# Editing a minibinder against DDX3X

The target was the helicase ATP-binding domain of the human ATP-dependent RNA helicase DDX3X.

Target sequence: IPIIKEKRDLMACAQTGSGKTAAFLLPILSQIYSDGPGEALRAMKENGRYGRRKQYPISLVLAPTRELAVQIYEEARKFSYRSRVRPCVVYGGADIGQQIRDLERGCHLLVATPGRLVDMMERGKIGLDFCKYLVLDEADRMLDMGFEPQIRRIVEQDTMPPKGVRHTMMFSATFPKEIQMLARDFLDEYIFL

Starting binder: ESFTEEERKEILEIAEFILKFLNKNFGIKRTPIQKEFAIDVARYIVKENEEKKKDIVDFLKKH

Predicted complex (target, then binder):
Amino acid sequence: IPIIKEKRDLMACAQTGSGKTAAFLLPILSQIYSDGPGEALRAMKENGRYGRRKQYPISLVLAPTRELAVQIYEEARKFSYRSRVRPCVVYGGADIGQQIRDLERGCHLLVATPGRLVDMMERGKIGLDFCKYLVLDEADRMLDMGFEPQIRRIVEQDTMPPKGVRHTMMFSATFPKEIQMLARDFLDEYIFL
Amino acid sequence: ESFTEEERKEILEIAEFILKFLNKNFGIKRTPIQKEFAIDVARYIVKENEEKKKDIVDFLKKH
Repeated sequence: IPIIKEKRDLMACAQTGSGKTAAFLLPILSQIYSDGPGEALRAMKENGRYGRRKQYPISLVLAPTRELAVQIYEEARKFSYRSRVRPCVVYGGADIGQQIRDLERGCHLLVATPGRLVDMMERGKIGLDFCKYLVLDEADRMLDMGFEPQIRRIVEQDTMPPKGVRHTMMFSATFPKEIQMLARDFLDEYIFL
Repeated sequence: ESFTEEERKEILEIAEFILKFLNKNFGIKRTPIQKEFAIDVARYIVKENEEKKKDIVDFLKKH
């Protein structure tokens, strides 16, 4: 079986567990570790029109719940322990001010629930212009919770690089038609794990 | 920072699984920087509780 070359997108059927989280964090953190923030850093230095503290993460992980977002964030912190990679997390149901202050210290990898991320984008705190890596974790659950409009706004209706330019990984326990359509829309020439 | 001889062997083994997984699925080359990253992550994984460690290692081996 030919080895998948070059930065293919991924669709995975995955059960809950630490292996799934490692599976998407490892490639992302590996690339940030190797390449650094590059153009995102230059954009932050030029950021007079959006405020002087707008963050341009190079990777975004979308998760359905605060609990999962925090768990993913904690793993990212651990895997990036000896690196200069700065993970951040944003989610609803908690004080937005603390999350903004954390972001302002720098953010290369952002873990977010969809609703709070839209809020941060509308406030001019986060730009996705340089987002090279997108992860949708527990995509079926996010759709069940009604997040499809926010997810499409984040991925398709803002400045995020298009599929084929960005690298996208999608994890879902089930593959109903809505998930299949989301995969078609968000992924380019993907492999199925 | 202190690792037993058995843990040191396991670190190298887990790092190899990480590097194979990254190359096979994402085309990420085995550069010195990527080897350093894999070893650093493996050091963390080796110190995890057995259930979590097994879950991660099994996933890397399977894929």

Every structure and outcome here was computed, not measured, with each effect judged by comparing predicted interfaces.

## I28T

In the loop after the binder's first helix, Ile28 rested against the target's Pro27 and Gln31. With threonine in its place, the mutant scored below the starting design.

Thr28 only grazed the target's Ser30. The smaller, more polar side chain probably could not cover the same surface, and a new salt bridge from binder Lys29 to target Glu6 did not make up the difference.

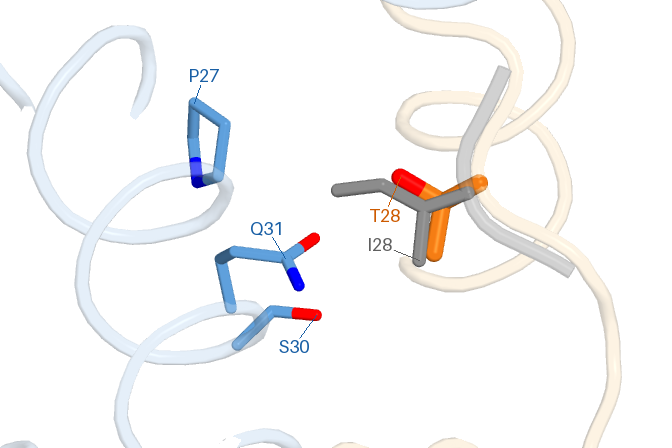
The I28T site, with the old side chain in gray, the new one in orange, and target Pro27, Ser30 and Gln31 in blue. Here and below, any dashes link polar atoms that lie close in one sampled model; some don't hold up in repeat predictions, and the text doesn't count them.

## F21Y, L22F, D40Q and K52D

In the binder's first helix, Phe21 touched target Ala23, and Leu22 touched target Leu26 and Pro27. Asp40 in its second helix and Lys52 in its third formed salt bridges with target Arg82 and Glu75, respectively. Changing all four weakened predicted binding.

The new aromatic residues added contacts, but both salt bridges disappeared, and binder Asp52 placed a negative charge beside target Glu75. The charge changes may have outweighed the extra packing, though no edit was tested alone.

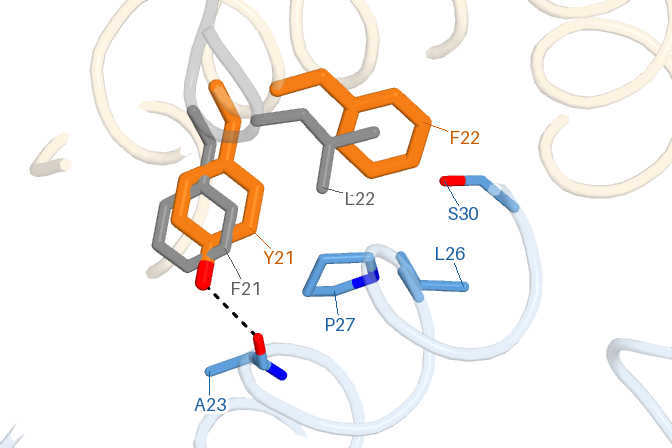
L22F and F21Y beside the target's Ala23, Leu26, Pro27 and Ser30.

## F26D

Phe26, at the end of the binder's first helix, lay against target Pro27 and Met169. The aspartate mutant was predicted to bind more weakly than the starting design.

Asp26 still reached Pro27 but lost Met169, and the salt bridges to target Arg82 and Glu75 also vanished. A short, charged side chain was probably a poor match for this nonpolar patch, since burying a carboxylate strips away the water that stabilizes it.

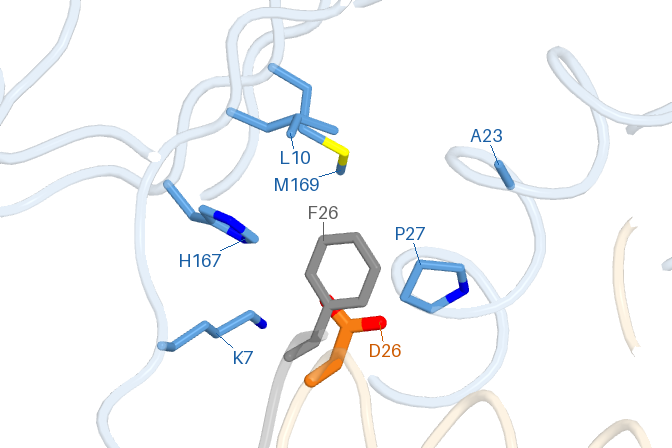
F26D among target residues including Pro27, His167 and Met169.

## I33F, F37I, E48W and I56N

On the binder's second helix, Ile33 touched target Tyr33 and Ser34, while Phe37 nestled among target Leu26, Leu29, Ser30 and Tyr33. Binder Glu48, in the following loop, sat near target Glu75, and Ile56 in the third helix met target Ser18 and Ala22. The combined mutant scored far below the starting design.

It could not be placed reliably on the target, so there were no new contacts to interpret. Losing the nonpolar bulk of Phe37 and Ile56 was a plausible cause, but any of the edits could have contributed.

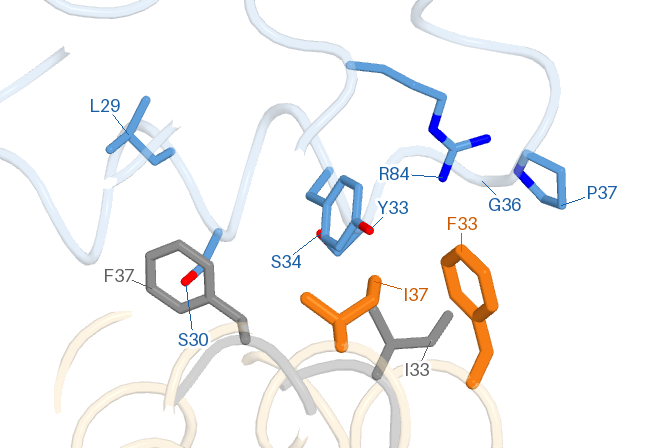
F37I and I33F with target residues including Leu29, Ser30, Tyr33 and Ser34.

## F37Y

This edit added a hydroxyl to binder Phe37, the ring surrounded by target Leu26, Leu29, Ser30 and Tyr33. The result scored below the starting design, which remained the best design so far.

Tyr37 kept the same neighbors, so its own contacts did not explain the drop. Elsewhere, some polar contacts formed and others broke, including the salt bridge from binder Lys52 to target Glu75. Accommodating a hydroxyl at a largely nonpolar site may have shifted the binder.

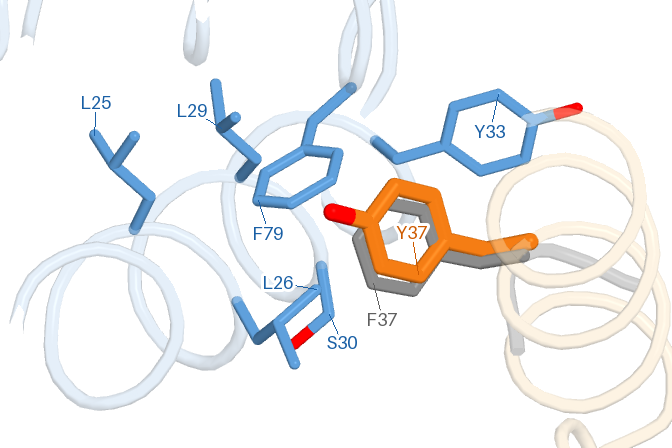
F37Y with the target's Leu25, Leu26, Leu29, Ser30, Tyr33 and Phe79.

## F59M

Phe59, on the binder's third helix, lay over target Gly19 and Ala23. With methionine there, the mutant was predicted to bind more tightly, and it became the best design so far.

Met59 kept those contacts and also reached target Ala22. Glycine and alanine leave a helix surface with little relief, and a flexible methionine probably followed it more closely than a rigid ring could.

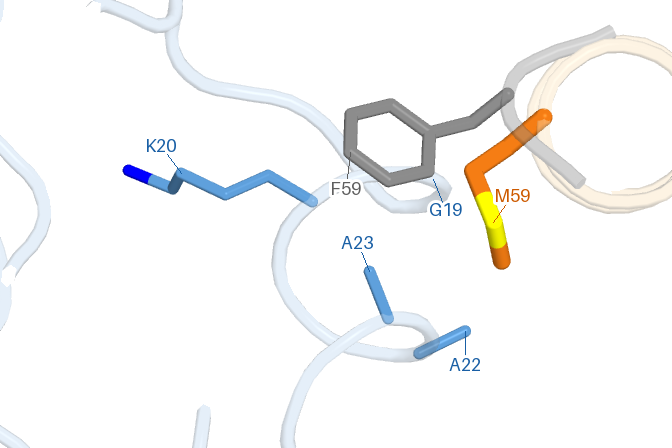
F59M next to target Gly19, Lys20, Ala22 and Ala23.

## Y44M, N49S, D55E and K62R

Tyr44, in the binder's second helix, leaned on target Lys78. Asp55, in its third, hydrogen-bonded to the backbone of target Ser18 and Gly19, while binder Asn49 and Lys62 had no lasting target contacts. This mutant scored slightly above the F59M design, and all four edits were carried forward.

Met44 touched target Tyr81 as well as Lys78, and Glu55 retained the hydrogen bond to Ser18. Binder Ser49 stayed off the interface, and Arg62 just brushed target Gln15. Methionine's wider contact may have helped, but the small gain could not be assigned to one edit.

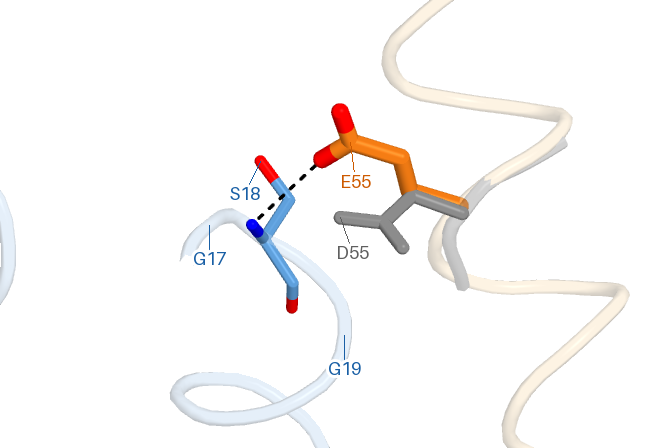
D55E alongside target Gly17, Ser18 and Gly19.

## V41I

Val41, in the binder's second helix, sat against target Leu26 and Phe79. Isoleucine added just one carbon, and the mutant was predicted to bind more weakly than the best design so far.

Ile41 touched the same residues, but binder Ile28, Ile33 and Phe37 lost their respective contacts with target Pro27, Ser34 and Leu26. Valine seemed to fill the available space already, so the extra bulk may have nudged the binder out of position.

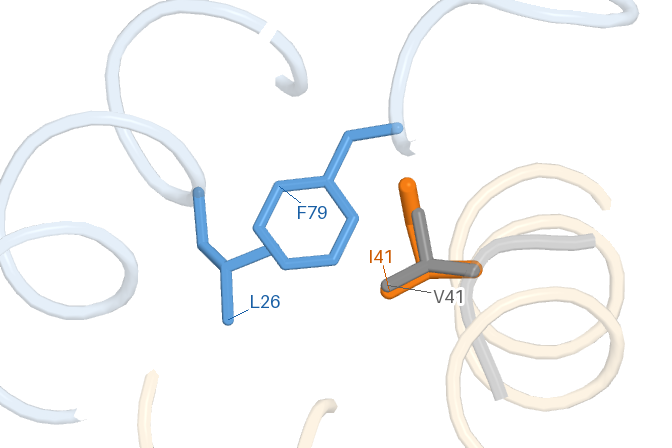
V41I with the target's Leu26 and Phe79.

## E48D

The binder's loop residue Glu48 lay against target Lys78 and formed a salt bridge with it, while also sitting near the negatively charged target Glu75. Shortening it to aspartate gave tighter predicted binding, making this mutant the best design so far.

Asp48 kept the salt bridge, lost the packing and remained near Glu75, so the contacts offered no clear explanation. One possibility is that the shorter side chain gave up less freedom of motion to make the same charge pair.

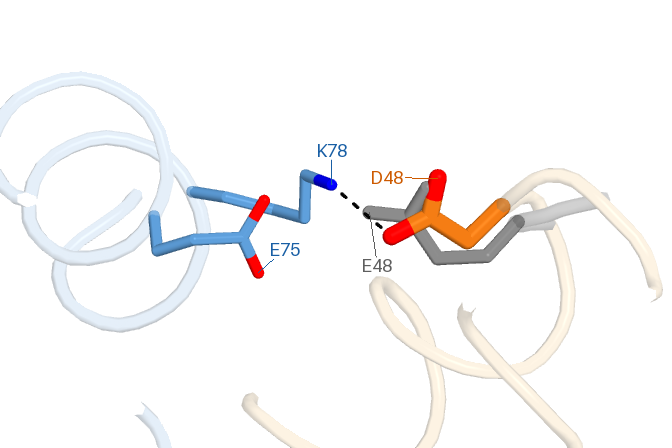
E48D near the target's Glu75 and Lys78.

## K52E

Binder Lys52 touched target Ser18 and formed a salt bridge with target Glu75, although it also lay near the positive charge of target Lys78. With its charge reversed, the mutant scored below the best design so far.

Glu52 lost both the packing and the salt bridge, and gained no pairing with Lys78. Glu75 therefore appeared to be the neighbor that mattered more, with the edit turning attraction into repulsion.

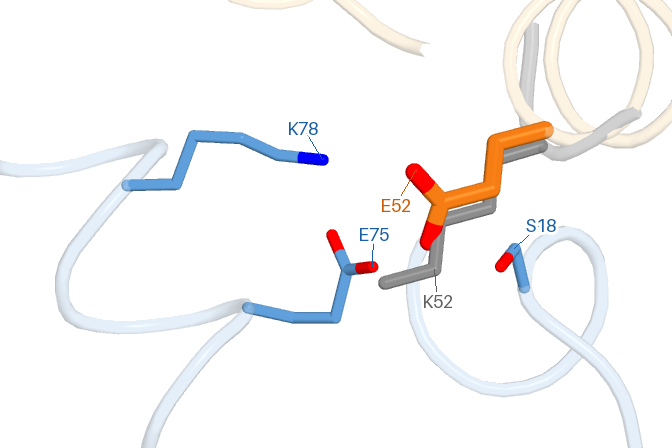
K52E with target Ser18, Glu75 and Lys78.

## K29P

Lys29, in the loop between the binder's first two helices, made no persistent contact with the target. Replacing it with proline left predicted binding about the same, and the edit was not kept.

Pro29 did not engage the target either. The loop apparently tolerated proline's restricted backbone without gaining anything from it.

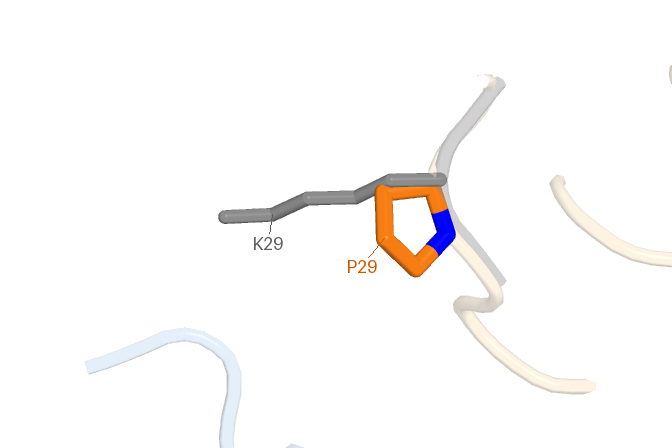
K29P in the binder, with no target residue close enough to be drawn.

## G27K

In the same binder loop, Gly27 only skimmed target Glu6. The lysine mutant scored about level with the best design so far and was not carried forward.

Lys27 lay along target Ile3 and Ile4 and hydrogen-bonded to the backbone of Ile4. More contacts did not mean a better prediction, perhaps because these involved the end of the target chain, away from the main interface.

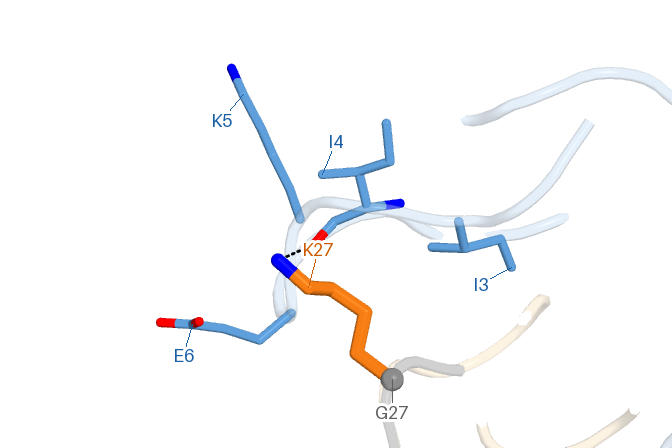
G27K beside target Ile3, Ile4, Lys5 and Glu6.

## G27R, I28H, Q34L and M44W

In the binder's first loop, Gly27 lay near target Glu6, and Ile28 covered target Pro27 and Gln31. In its second helix, Gln34 hydrogen-bonded to the backbone of target Ser30, and Met44 touched target Lys78 and Tyr81. Together, the edits were predicted to make binding far weaker than in the best design so far.

Binder Arg27 and His28 formed new hydrogen bonds, but Leu34 could not keep the one to Ser30, and Trp44 no longer reached Tyr81. Those losses may have mattered, as may a polar residue at binder position 28, which echoed I28T. Their separate effects remained unknown.

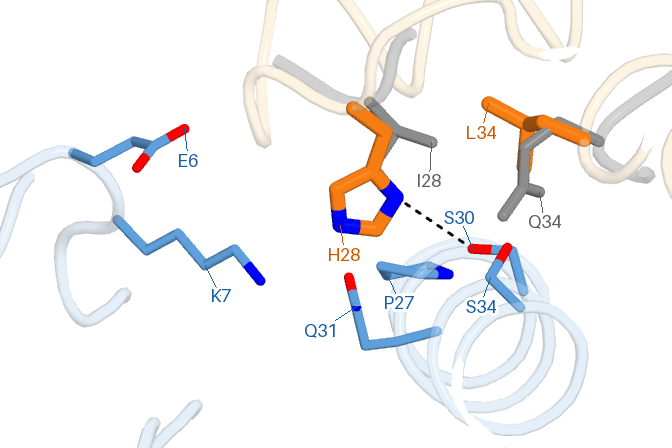
I28H and Q34L with target residues including Pro27, Ser30 and Gln31.

## I33F, E36Y, D48Y and K52N

Binder Ile33 touched target Tyr33 and Ser34, and binder Glu36 hydrogen-bonded to that same tyrosine. The binder's Asp48 and Lys52 paired with target Lys78 and Glu75, respectively. The mutant replacing all four scored below the best design so far.

Binder Phe33 kept only the tyrosine contact, while Tyr36 and Asn52 hardly reached the target. Binder Tyr48 touched Lys78 and hydrogen-bonded to Glu75, but both salt bridges were gone. Their loss was a likely contributor, consistent with K52E, although the other changes could also have counted.

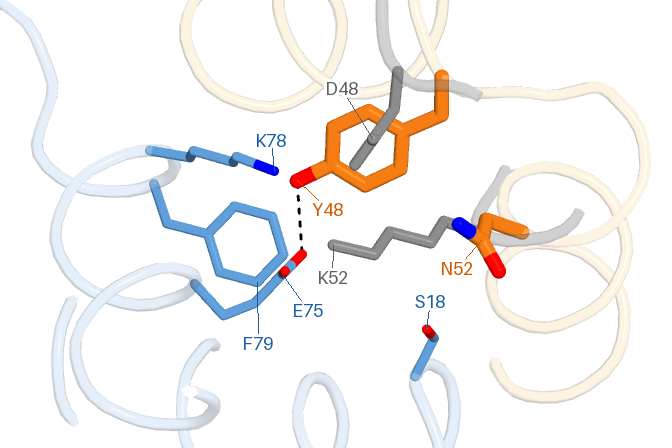
D48Y and K52N near target Ser18, Glu75, Lys78 and Phe79.

## F37Y on the updated design

Binder Phe37 still sat among target Leu26, Leu29, Ser30 and Tyr33 when tyrosine was tried alongside the accumulated edits. This mutant was predicted to bind more weakly than the best design so far.

This time Tyr37 hydrogen-bonded to the backbone of target Phe79 but lost contact with Leu26, and binder Asp40 lost its hydrogen bond to target Tyr33. Even with a partner available, the hydroxyl seemed to disturb the fit more than it helped.

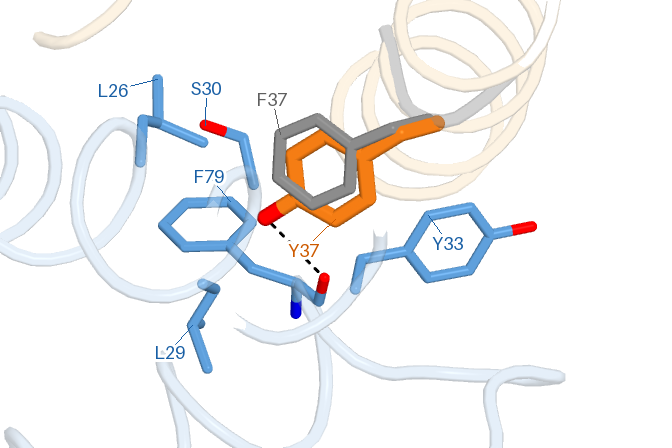
F37Y amid target Leu26, Leu29, Ser30, Tyr33 and Phe79.

## F26L, K52P, I56V and R62K

Binder Phe26 rested on target Pro27. In the binder's third helix, Lys52 paired with target Glu75, Ile56 touched target Ser18 and Ala22, and Arg62 had no stable partner. With these four replaced, the mutant scored far below the best design so far.

The prediction gave no dependable arrangement of the complex, leaving the cause uncertain. Proline removed the charge of Lys52 and may have distorted the helix, while Leu26 and Val56 offered less nonpolar surface than the binder residues they replaced.

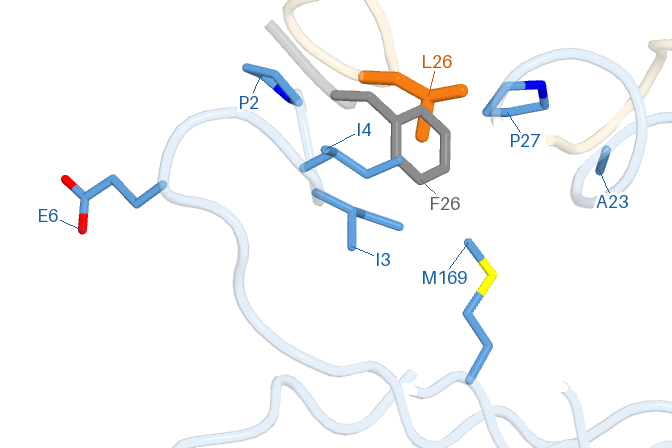
F26L with target residues including Ala23, Pro27 and Met169.

## The final design

The best design overall was the one reached with E48D, which also carried Y44M, N49S, D55E, F59M and K62R. It scored far above the starting design, and its interface was predicted with confidence.

Final binder: ESFTEEERKEILEIAEFILKFLNKNFGIKRTPIQKEFAIDVARMIVKDSEEKKKEIVDMLKRH

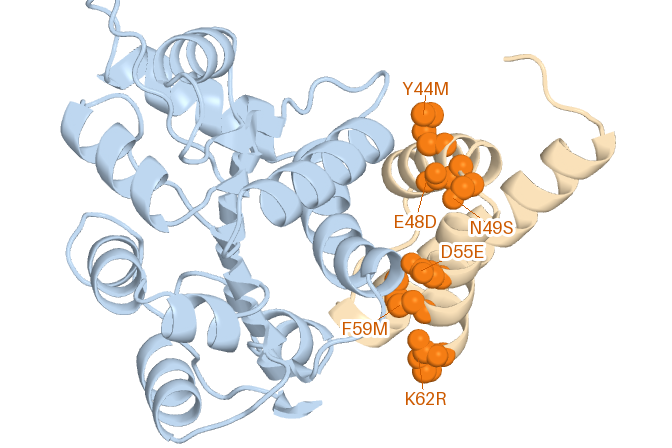
The final complex, with the target in pale blue, the binder in pale orange and the side chains that differ from the start as orange spheres.

## What this target wants from a binder

The predictions favored a closely fitted nonpolar core against the target's Leu26, Pro27, Leu29, Tyr33 and Phe79. On the binder, that meant phenylalanine at 26 and 37, isoleucine at 28 and valine at 41, each of which scored above the replacement tested alone. Binder Phe21, Leu22, Ile33 and Ile56 added packing, and Gln34, Glu36 and Asp40 supplied hydrogen bonds, though these positions were only edited in groups.

Beyond the core, the predictions favored a flexible methionine at binder position 59, over the target's small Gly19, Ala22 and Ala23. They also favored complementary charges, with a short, acidic Asp48 facing target Lys78 and a positive Lys52 facing target Glu75.

The changes to avoid in the binder, by these predictions, were small polar residues at 26 or 28, a hydroxyl on the ring at 37, extra bulk at 41 and a negative charge at 52. Single edits at loop positions 27 and 29 made little difference, and new hydrogen bonds did not rescue mutants that had lost core packing or those charge pairs.